The binder covered a patch of Photobacterium aminopeptidase where hydrophobic side chains from a helix and a strand lie beside acidic loops. All structures and binding outcomes here were computed from modelled interfaces, not measured.

Target sequence: MDYDFSQTEINIEQGTLVVTPPLFEFDNFTVVAKVLLQRLDATLIDQEPSADLQQWLIDFEGCQLLLKAEYYTASMWLELLTLNDIESLIFIQQLLSHY

Starting minibinder, 94 residues: MSGEERRVLEELKRAAREVVEKGRRGTPWLELVRDMSALIARLRRALEESEGASEEYVREVGDVFEPAGHAHLAVRRAPANLQKRLDQLEAVAQ

Predicted complex (target, then binder):
Amino acid sequence: MDYDFSQTEINIEQGTLVVTPPLFEFDNFTVVAKVLLQRLDATLIDQEPSADLQQWLIDFEGCQLLLKAEYYTASMWLELLTLNDIESLIFIQQLLSHY
Amino acid sequence: MSGEERRVLEELKRAAREVVEKGRRGTPWLELVRDMSALIARLRRALEESEGASEEYVREVGDVFEPAGHAHLAVRRAPANLQKRLDQLEAVAQ
Repeated sequence: MDYDFSQTEINIEQGTLVVTPPLFEFDNFTVVAKVLLQRLDATLIDQEPSADLQQWLIDFEGCQLLLKAEYYTASMWLELLTLNDIESLIFIQQLLSHY
Repeated sequence: MSGEERRVLEELKRAAREVVEKGRRGTPWLELVRDMSALIARLRRALEESEGASEEYVREVGDVFEPAGHAHLAVRRAPANLQKRLDQLEAVAQ
């Protein structure tokens, strides 16, 4: 499965990076999220799924952050645990963008 | 790829190989971080200034940028990852 994560939207003040690929559906989150983690070479630490919200705690080069998805908006995004790690989020955006 | 693009790319790759050698040699942490920061800044600038550049050049610079960025974060935040990232950087900088 090949997903396009290159169309991202960053919010520096909130520490979030929307990474929703085209044709994303909440019910496909587990498959889509695993592909994203492979692209980032990030690891899954823990997860807390529910009917309308997914939260995965992941590690990206020593930066722990949340990978989240929400049913109602059919959206998927990364969320920093602390704004001190904003440099890592900016690099993730650059990593996912097309060159 | 133009001859100028090839020359710039080879200079960036040479700088990357020098960083890899320093990382493997046990260079003092502060010097290594500074050299990695400088390498990243050069790569980012090359990508930002690539309007009109060949598709191959942009791809090749990006291919160096990715493992260099990973290595830069690893040396600062995840030292257990550093040797893996240096190996990846070396592979693209040949």

The binder's third helix lay across target Phe60, Phe91 and Leu95, while its fourth faced target Asp41 and Glu61. Each variant was built on the current lead, initially this starting design.

## Variant 1: position 47

The p.Leu47Phe variant was predicted to associate about as readily as the current lead, which stayed in place. Neither side chain at this second-helix position kept a steady contact with the target.

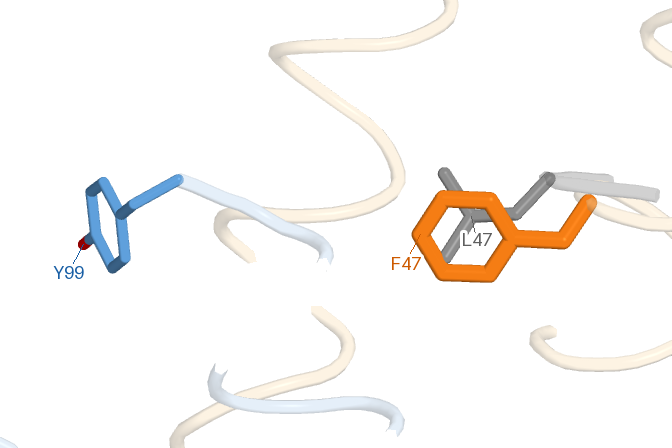
Binder p.Leu47Phe near target Tyr99, with the old side chain gray, the new one orange and the target blue. Dashes in these pictures mark polar contacts in a single prediction; the description keeps to bonds found in a majority of the models.

## Variant 2: positions 65, 66 and 77

Given p.Phe65Met, p.Glu66Trp and p.Arg77His, binding was expected to fall short of the current lead's. On the third helix, Met65 kept target Phe91 but lost Gln94. Trp66 traded a salt bridge to target Arg39 for a hydrogen bond to its backbone, adding packing against Asp41 and Tyr99. His77 lost the salt bridge to target Asp85. The lost charge pairs may have mattered, but no change was isolated.

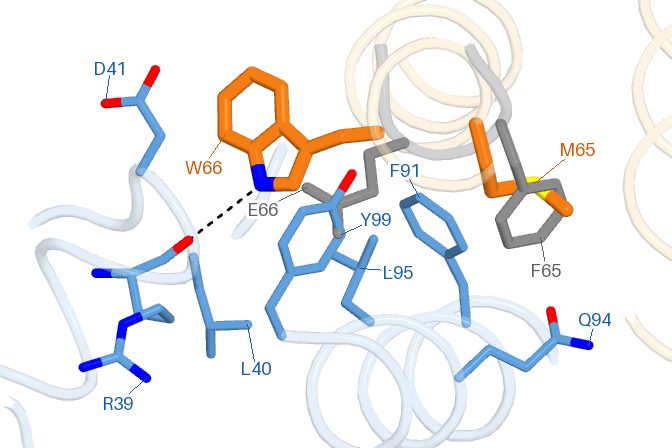
Binder p.Glu66Trp and p.Phe65Met with target Arg39, Asp41, Phe91, Gln94, Leu95 and Tyr99.

## Variant 3: position 65

The p.Phe65Ala variant was modelled as binding far less tightly than the current lead. The ring had rested against target Phe91 and Gln94, which a methyl group probably could not reach, and no reliable complex emerged.

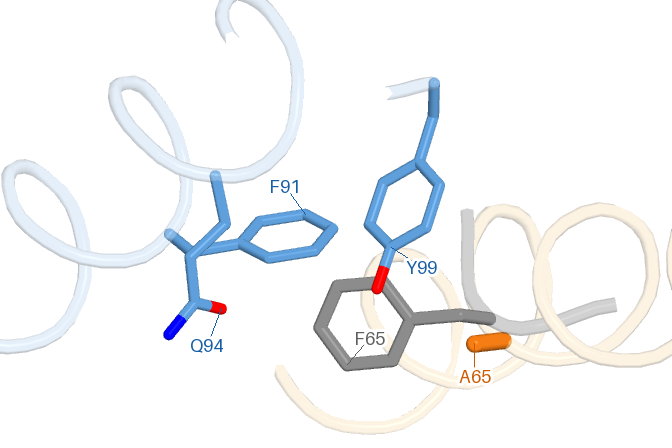
Binder p.Phe65Ala with target Phe91, Gln94 and Tyr99.

## Variant 4: positions 70, 74 and 85

Together, p.His70Tyr, p.Ala74Gln and p.Arg85Gly were a large predicted impairment. Binder His70 had sat against the hydrophobic patch and hydrogen-bonded to target Glu61, which Ala74 grazed. Binder Arg85 had paired with target Asp41 and Glu61; glycine removes that charge and tends to destabilize helices. The variant could not be placed confidently, and no single change could be blamed.

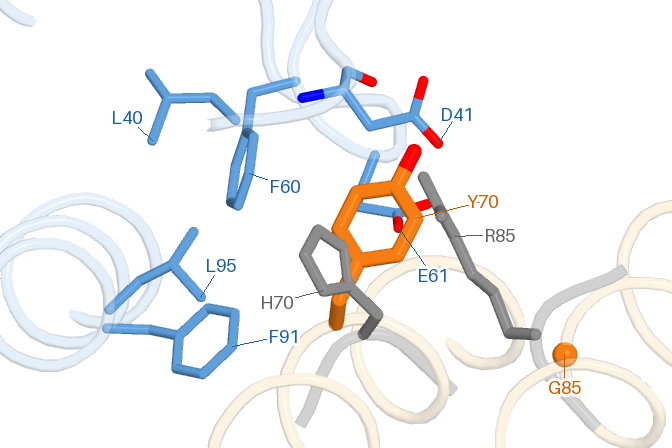
Binder p.His70Tyr and p.Arg85Gly, overlaid on the earlier pose, with target Asp41, Phe60, Glu61 and Phe91.

## Variant 5: position 88

Predicted affinity after p.Gln88Lys stood below the current lead's. The fourth-helix glutamine had only brushed target Asp41. Lysine near an acid looks attractive, but the binding arrangement became uncertain, and the contacts did not explain why.

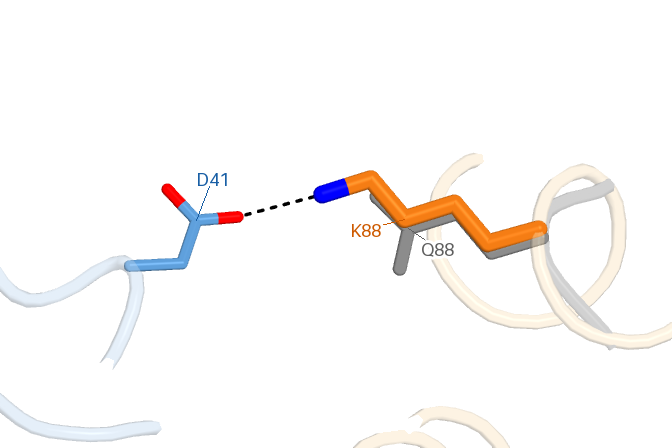
Binder p.Gln88Lys with target Asp41.

## Variant 6: position 74

The p.Ala74Lys variant was predicted to associate far less readily than the current lead. Alanine had just reached target Glu61, and lysine gave no dependable complex. Crowding may have outweighed any charge attraction, which would also fit the earlier variant containing Gln74.

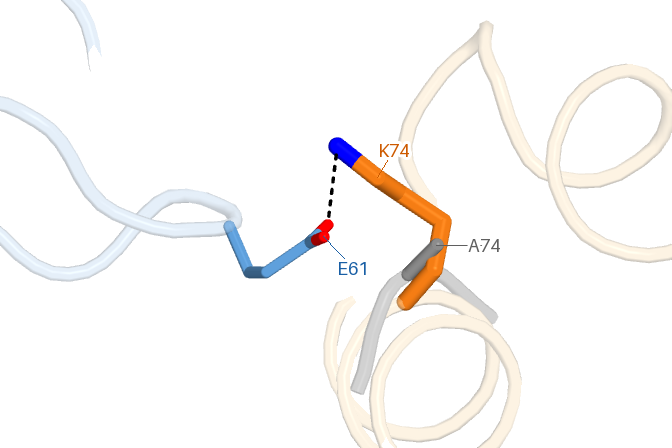
Binder p.Ala74Lys with target Glu61.

## Variant 7: position 70

With p.His70Trp, binding was expected to fall far short of the current lead's. Histidine had fitted among target Phe60, Glu61, Phe91 and Leu95. The fused rings of tryptophan were perhaps too bulky, though there was no trustworthy structure to check.

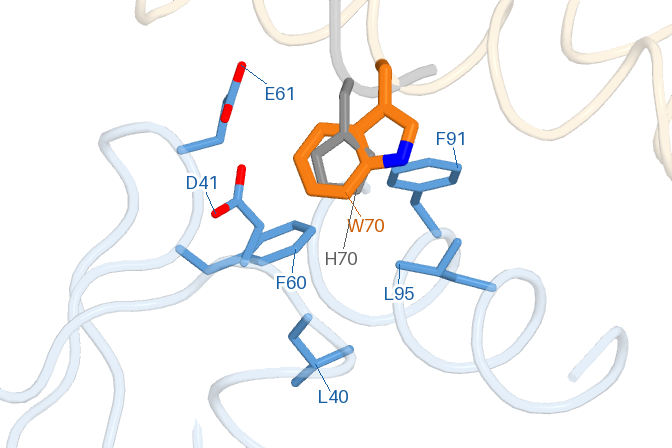
Binder p.His70Trp with target Phe60, Glu61, Phe91 and Leu95.

## Variant 8: position 65

The p.Phe65Ser variant was computed to bind far less tightly than the current lead. Its placement was unresolved, but small, polar serine presumably could not replace the ring against target Phe91 and Gln94.

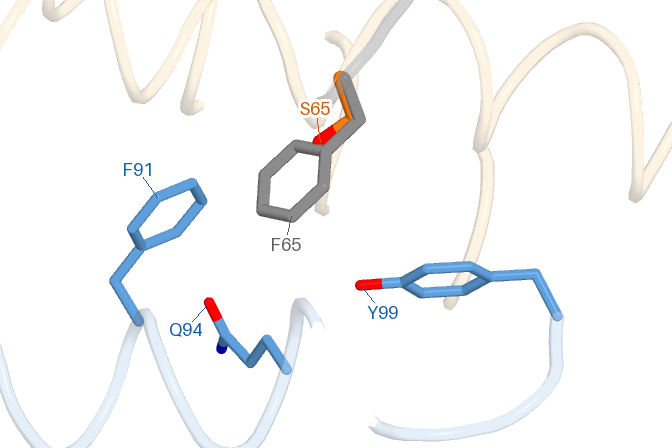
Binder p.Phe65Ser, overlaid on the earlier pose, with target Phe91, Gln94 and Tyr99.

## Variant 9: position 70

Alone, p.His70Tyr was a predicted improvement and became the current lead. Tyrosine kept the packing against target Phe60, Glu61, Phe91 and Leu95, while exchanging the hydrogen bond to Glu61 for one to the Leu40 backbone. Binder Asn81 and Arg85 also gained packing against target Glu61.

A single ring tipped with a hydroxyl apparently offered reach without tryptophan's width. This suggested that variant 4 had suffered from its other changes, or from the combination.

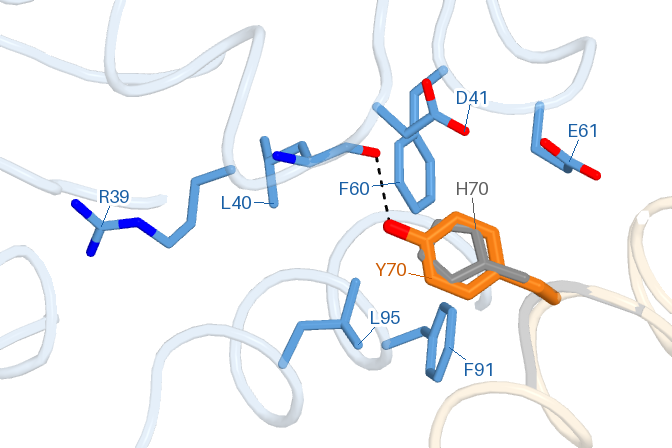
Binder p.His70Tyr with target Leu40, Phe60, Glu61, Phe91 and Leu95.

## Variant 10: position 65

Computed affinity after p.Phe65Asp stood far below the current lead's. No convincing complex formed. Aspartate removed the ring that met target Phe91 and Gln94, and burying its charge there would probably be costly.

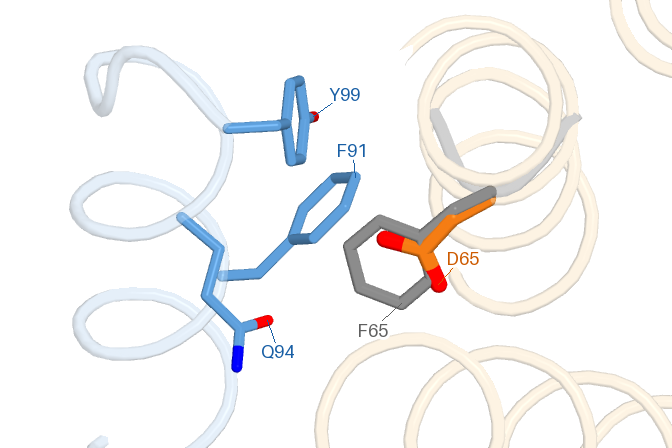
Binder p.Phe65Asp, overlaid on the earlier pose, with target Phe91, Gln94 and Tyr99.

## Variant 11: positions 44, 69 and 77

The variant combining p.Arg44Asp, p.Gly69Lys and p.Arg77Lys was predicted to associate far less readily than the current lead. Binder Arg44 had hydrogen-bonded to target Gln94, Gly69 had skimmed target Phe91, and Arg77 had paired with target Asp85. Lysine may not have fitted where glycine sat, but the changes came together and left no reliable pose.

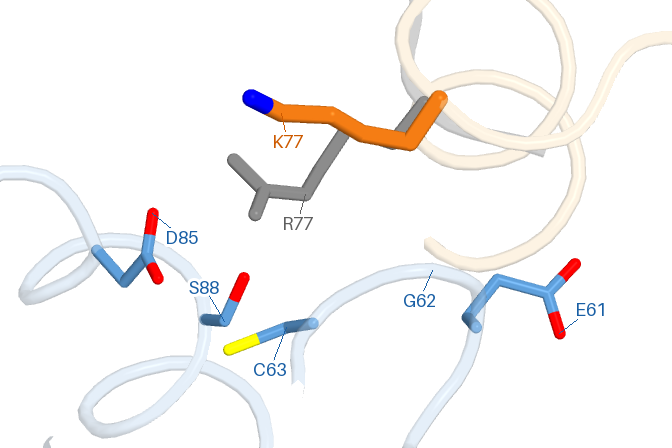
Binder p.Arg77Lys, overlaid on the earlier pose, with target Gly62, Cys63 and Asp85.

## Variant 12: position 44

Given p.Arg44Glu, binding was expected to roughly equal the current lead's, and the change was not kept. Both side chains hydrogen-bonded from the second helix to target Gln94. Its neutral amide can donate or accept, which may explain why charge reversal was tolerated.

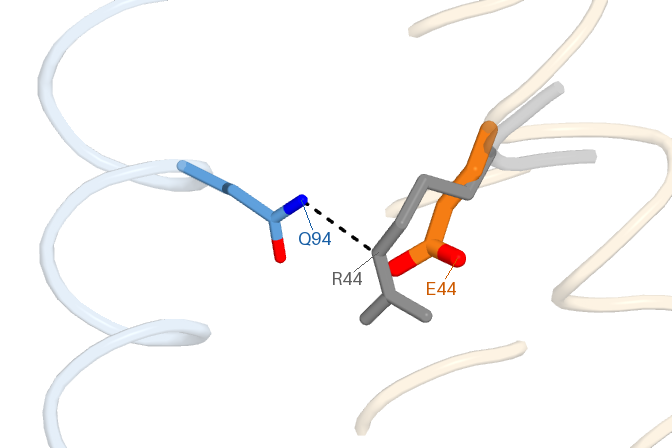
Binder p.Arg44Glu with target Gln94.

## Variant 13: position 76

The p.Arg76Val variant was modelled as binding less tightly than the current lead. Arginine had formed a salt bridge with target Glu87, whereas valine found no lasting contact. Valine's modest helix propensity may also have contributed.

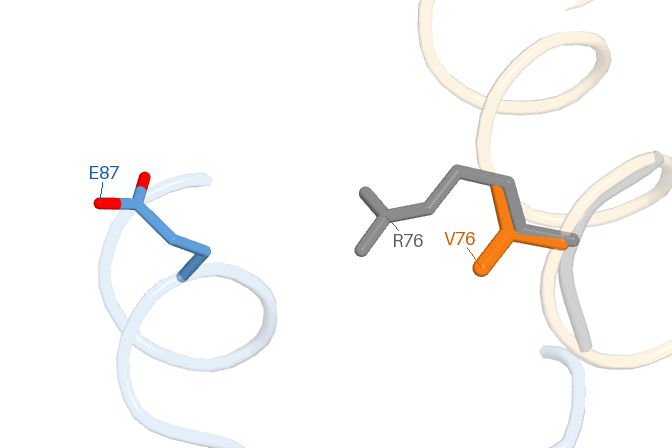
Binder p.Arg76Val with target Glu87.

## Variant 14: position 66

The p.Glu66Ile change was a large predicted improvement and was carried forward. Glutamate had lain against target Leu95 and Tyr99, hydrogen-bonding to the latter. Isoleucine lost that bond but kept both neighbors and added target Phe91 and His98, so a nonpolar side chain seemed better suited to this largely hydrophobic surface. Elsewhere, binder Asp63 gained a hydrogen bond to target His98, while binder Arg76 lost its salt bridge to target Glu87.

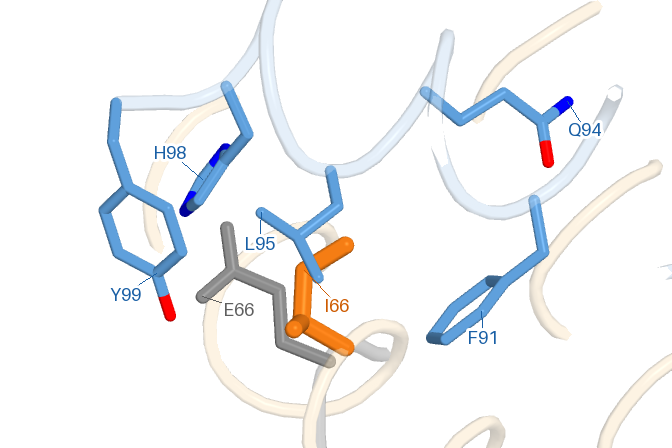
Binder p.Glu66Ile with target Phe91, Leu95, His98 and Tyr99.

## Variant 15: position 29

Predicted affinity after p.Trp29Lys stood about level with that of the current lead, which was retained. Neither residue engaged the target consistently from this second-helix site.

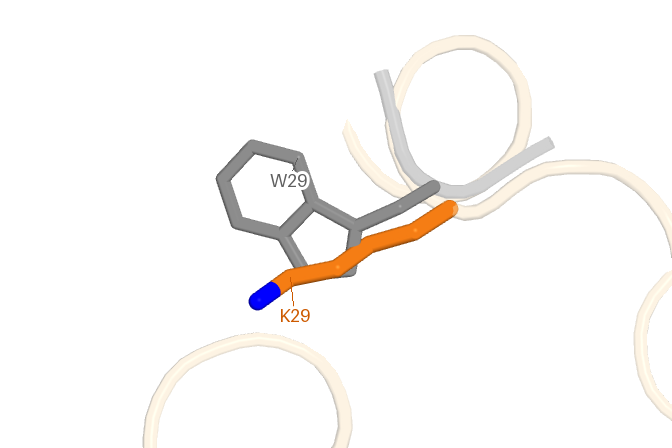
Binder p.Trp29Lys, with no target residue near enough to draw.

## Variant 16: positions 29, 30 and 77

With p.Trp29Lys, p.Leu30Glu and p.Arg77Lys, the binder was predicted to associate more readily than the current lead, and all three were kept. Positions 29 and 30 had no steady target contact before or after. Binder Lys77 preserved the salt bridge to target Asp85 and packing against Gly62, but lost the Gly62 backbone hydrogen bond and the Cys63 contact. These contacts did not explain the gain, and no one change could be credited.

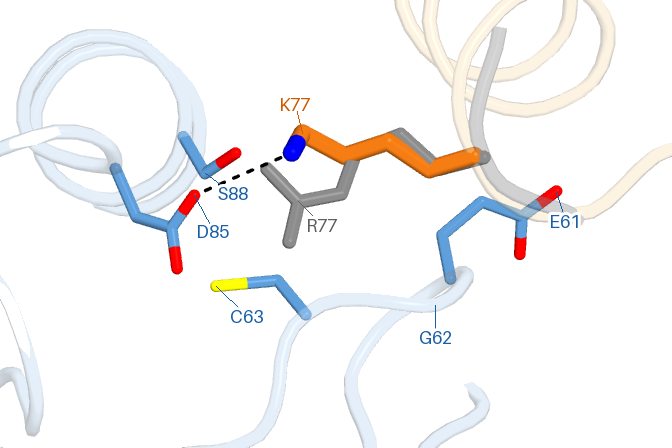
Binder p.Arg77Lys with target Gly62, Cys63 and Asp85.

## Variant 17: position 85

Given p.Arg85Asn, binding was expected to fall short of the current lead's. Salt bridges to target Asp41 and Glu61 gave way to a hydrogen bond with Glu61, suggesting that this acidic pair preferred a long, positive partner. New contacts from binder Arg44 to target Gln94 and binder Tyr70 to target Asp41 did not compensate.

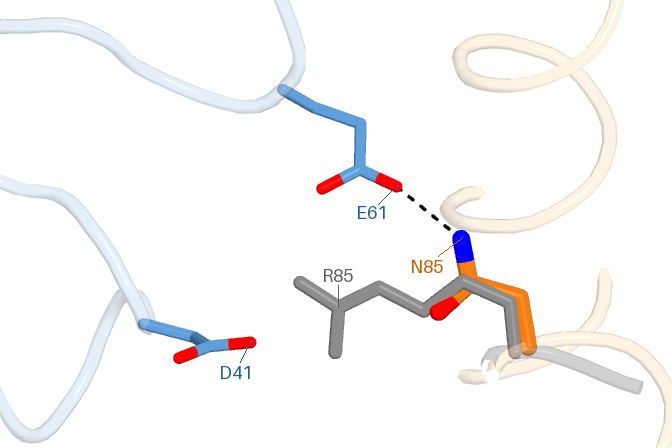
Binder p.Arg85Asn with target Asp41 and Glu61.

## The final design and the target's preferences

Variant 16 ranked best, with predicted binding far above the start and a confidently modelled interface. It carried p.Trp29Lys, p.Leu30Glu, p.Glu66Ile, p.His70Tyr and p.Arg77Lys.

Final sequence: MSGEERRVLEELKRAAREVVEKGRRGTPKEELVRDMSALIARLRRALEESEGASEEYVREVGDVFIPAGYAHLAVRKAPANLQKRLDQLEAVAQ

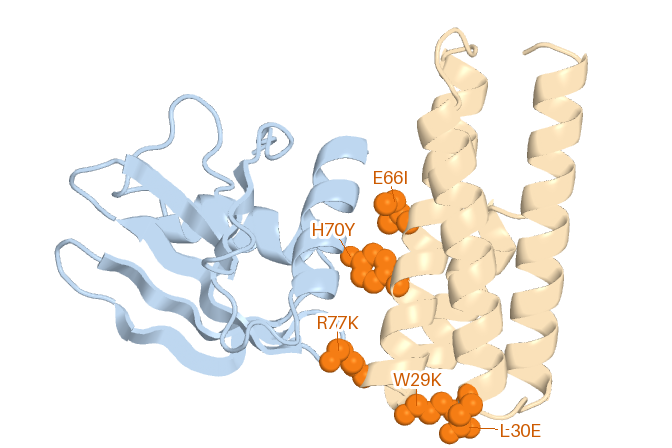
The final complex, with the target pale blue, the binder pale orange and side chains differing from the start as orange spheres.

The predictions favored a hydrophobic third-helix face over target Phe60, Phe91 and Leu95. On the binder, that meant phenylalanine at 65, nonpolar isoleucine at 66 and tyrosine at 70 reaching the target's Leu40 backbone, alongside Leu73, which was never varied.

Around that center, they favored positive binder side chains facing the acidic loops: Lys77 at target Asp85, Arg85 at target Asp41 and Glu61, and the untested Lys84 at target Asp41. Binder positions 29, 44 and 47 tolerated the single changes tried.

The changes to avoid, by these predictions, were small or charged residues at 65, tryptophan at 70, long side chains at 74 and possibly 69, and loss of arginine at 76 or 85. A nearby target acid was not reason enough to add lysine, as binder positions 74 and 88 showed.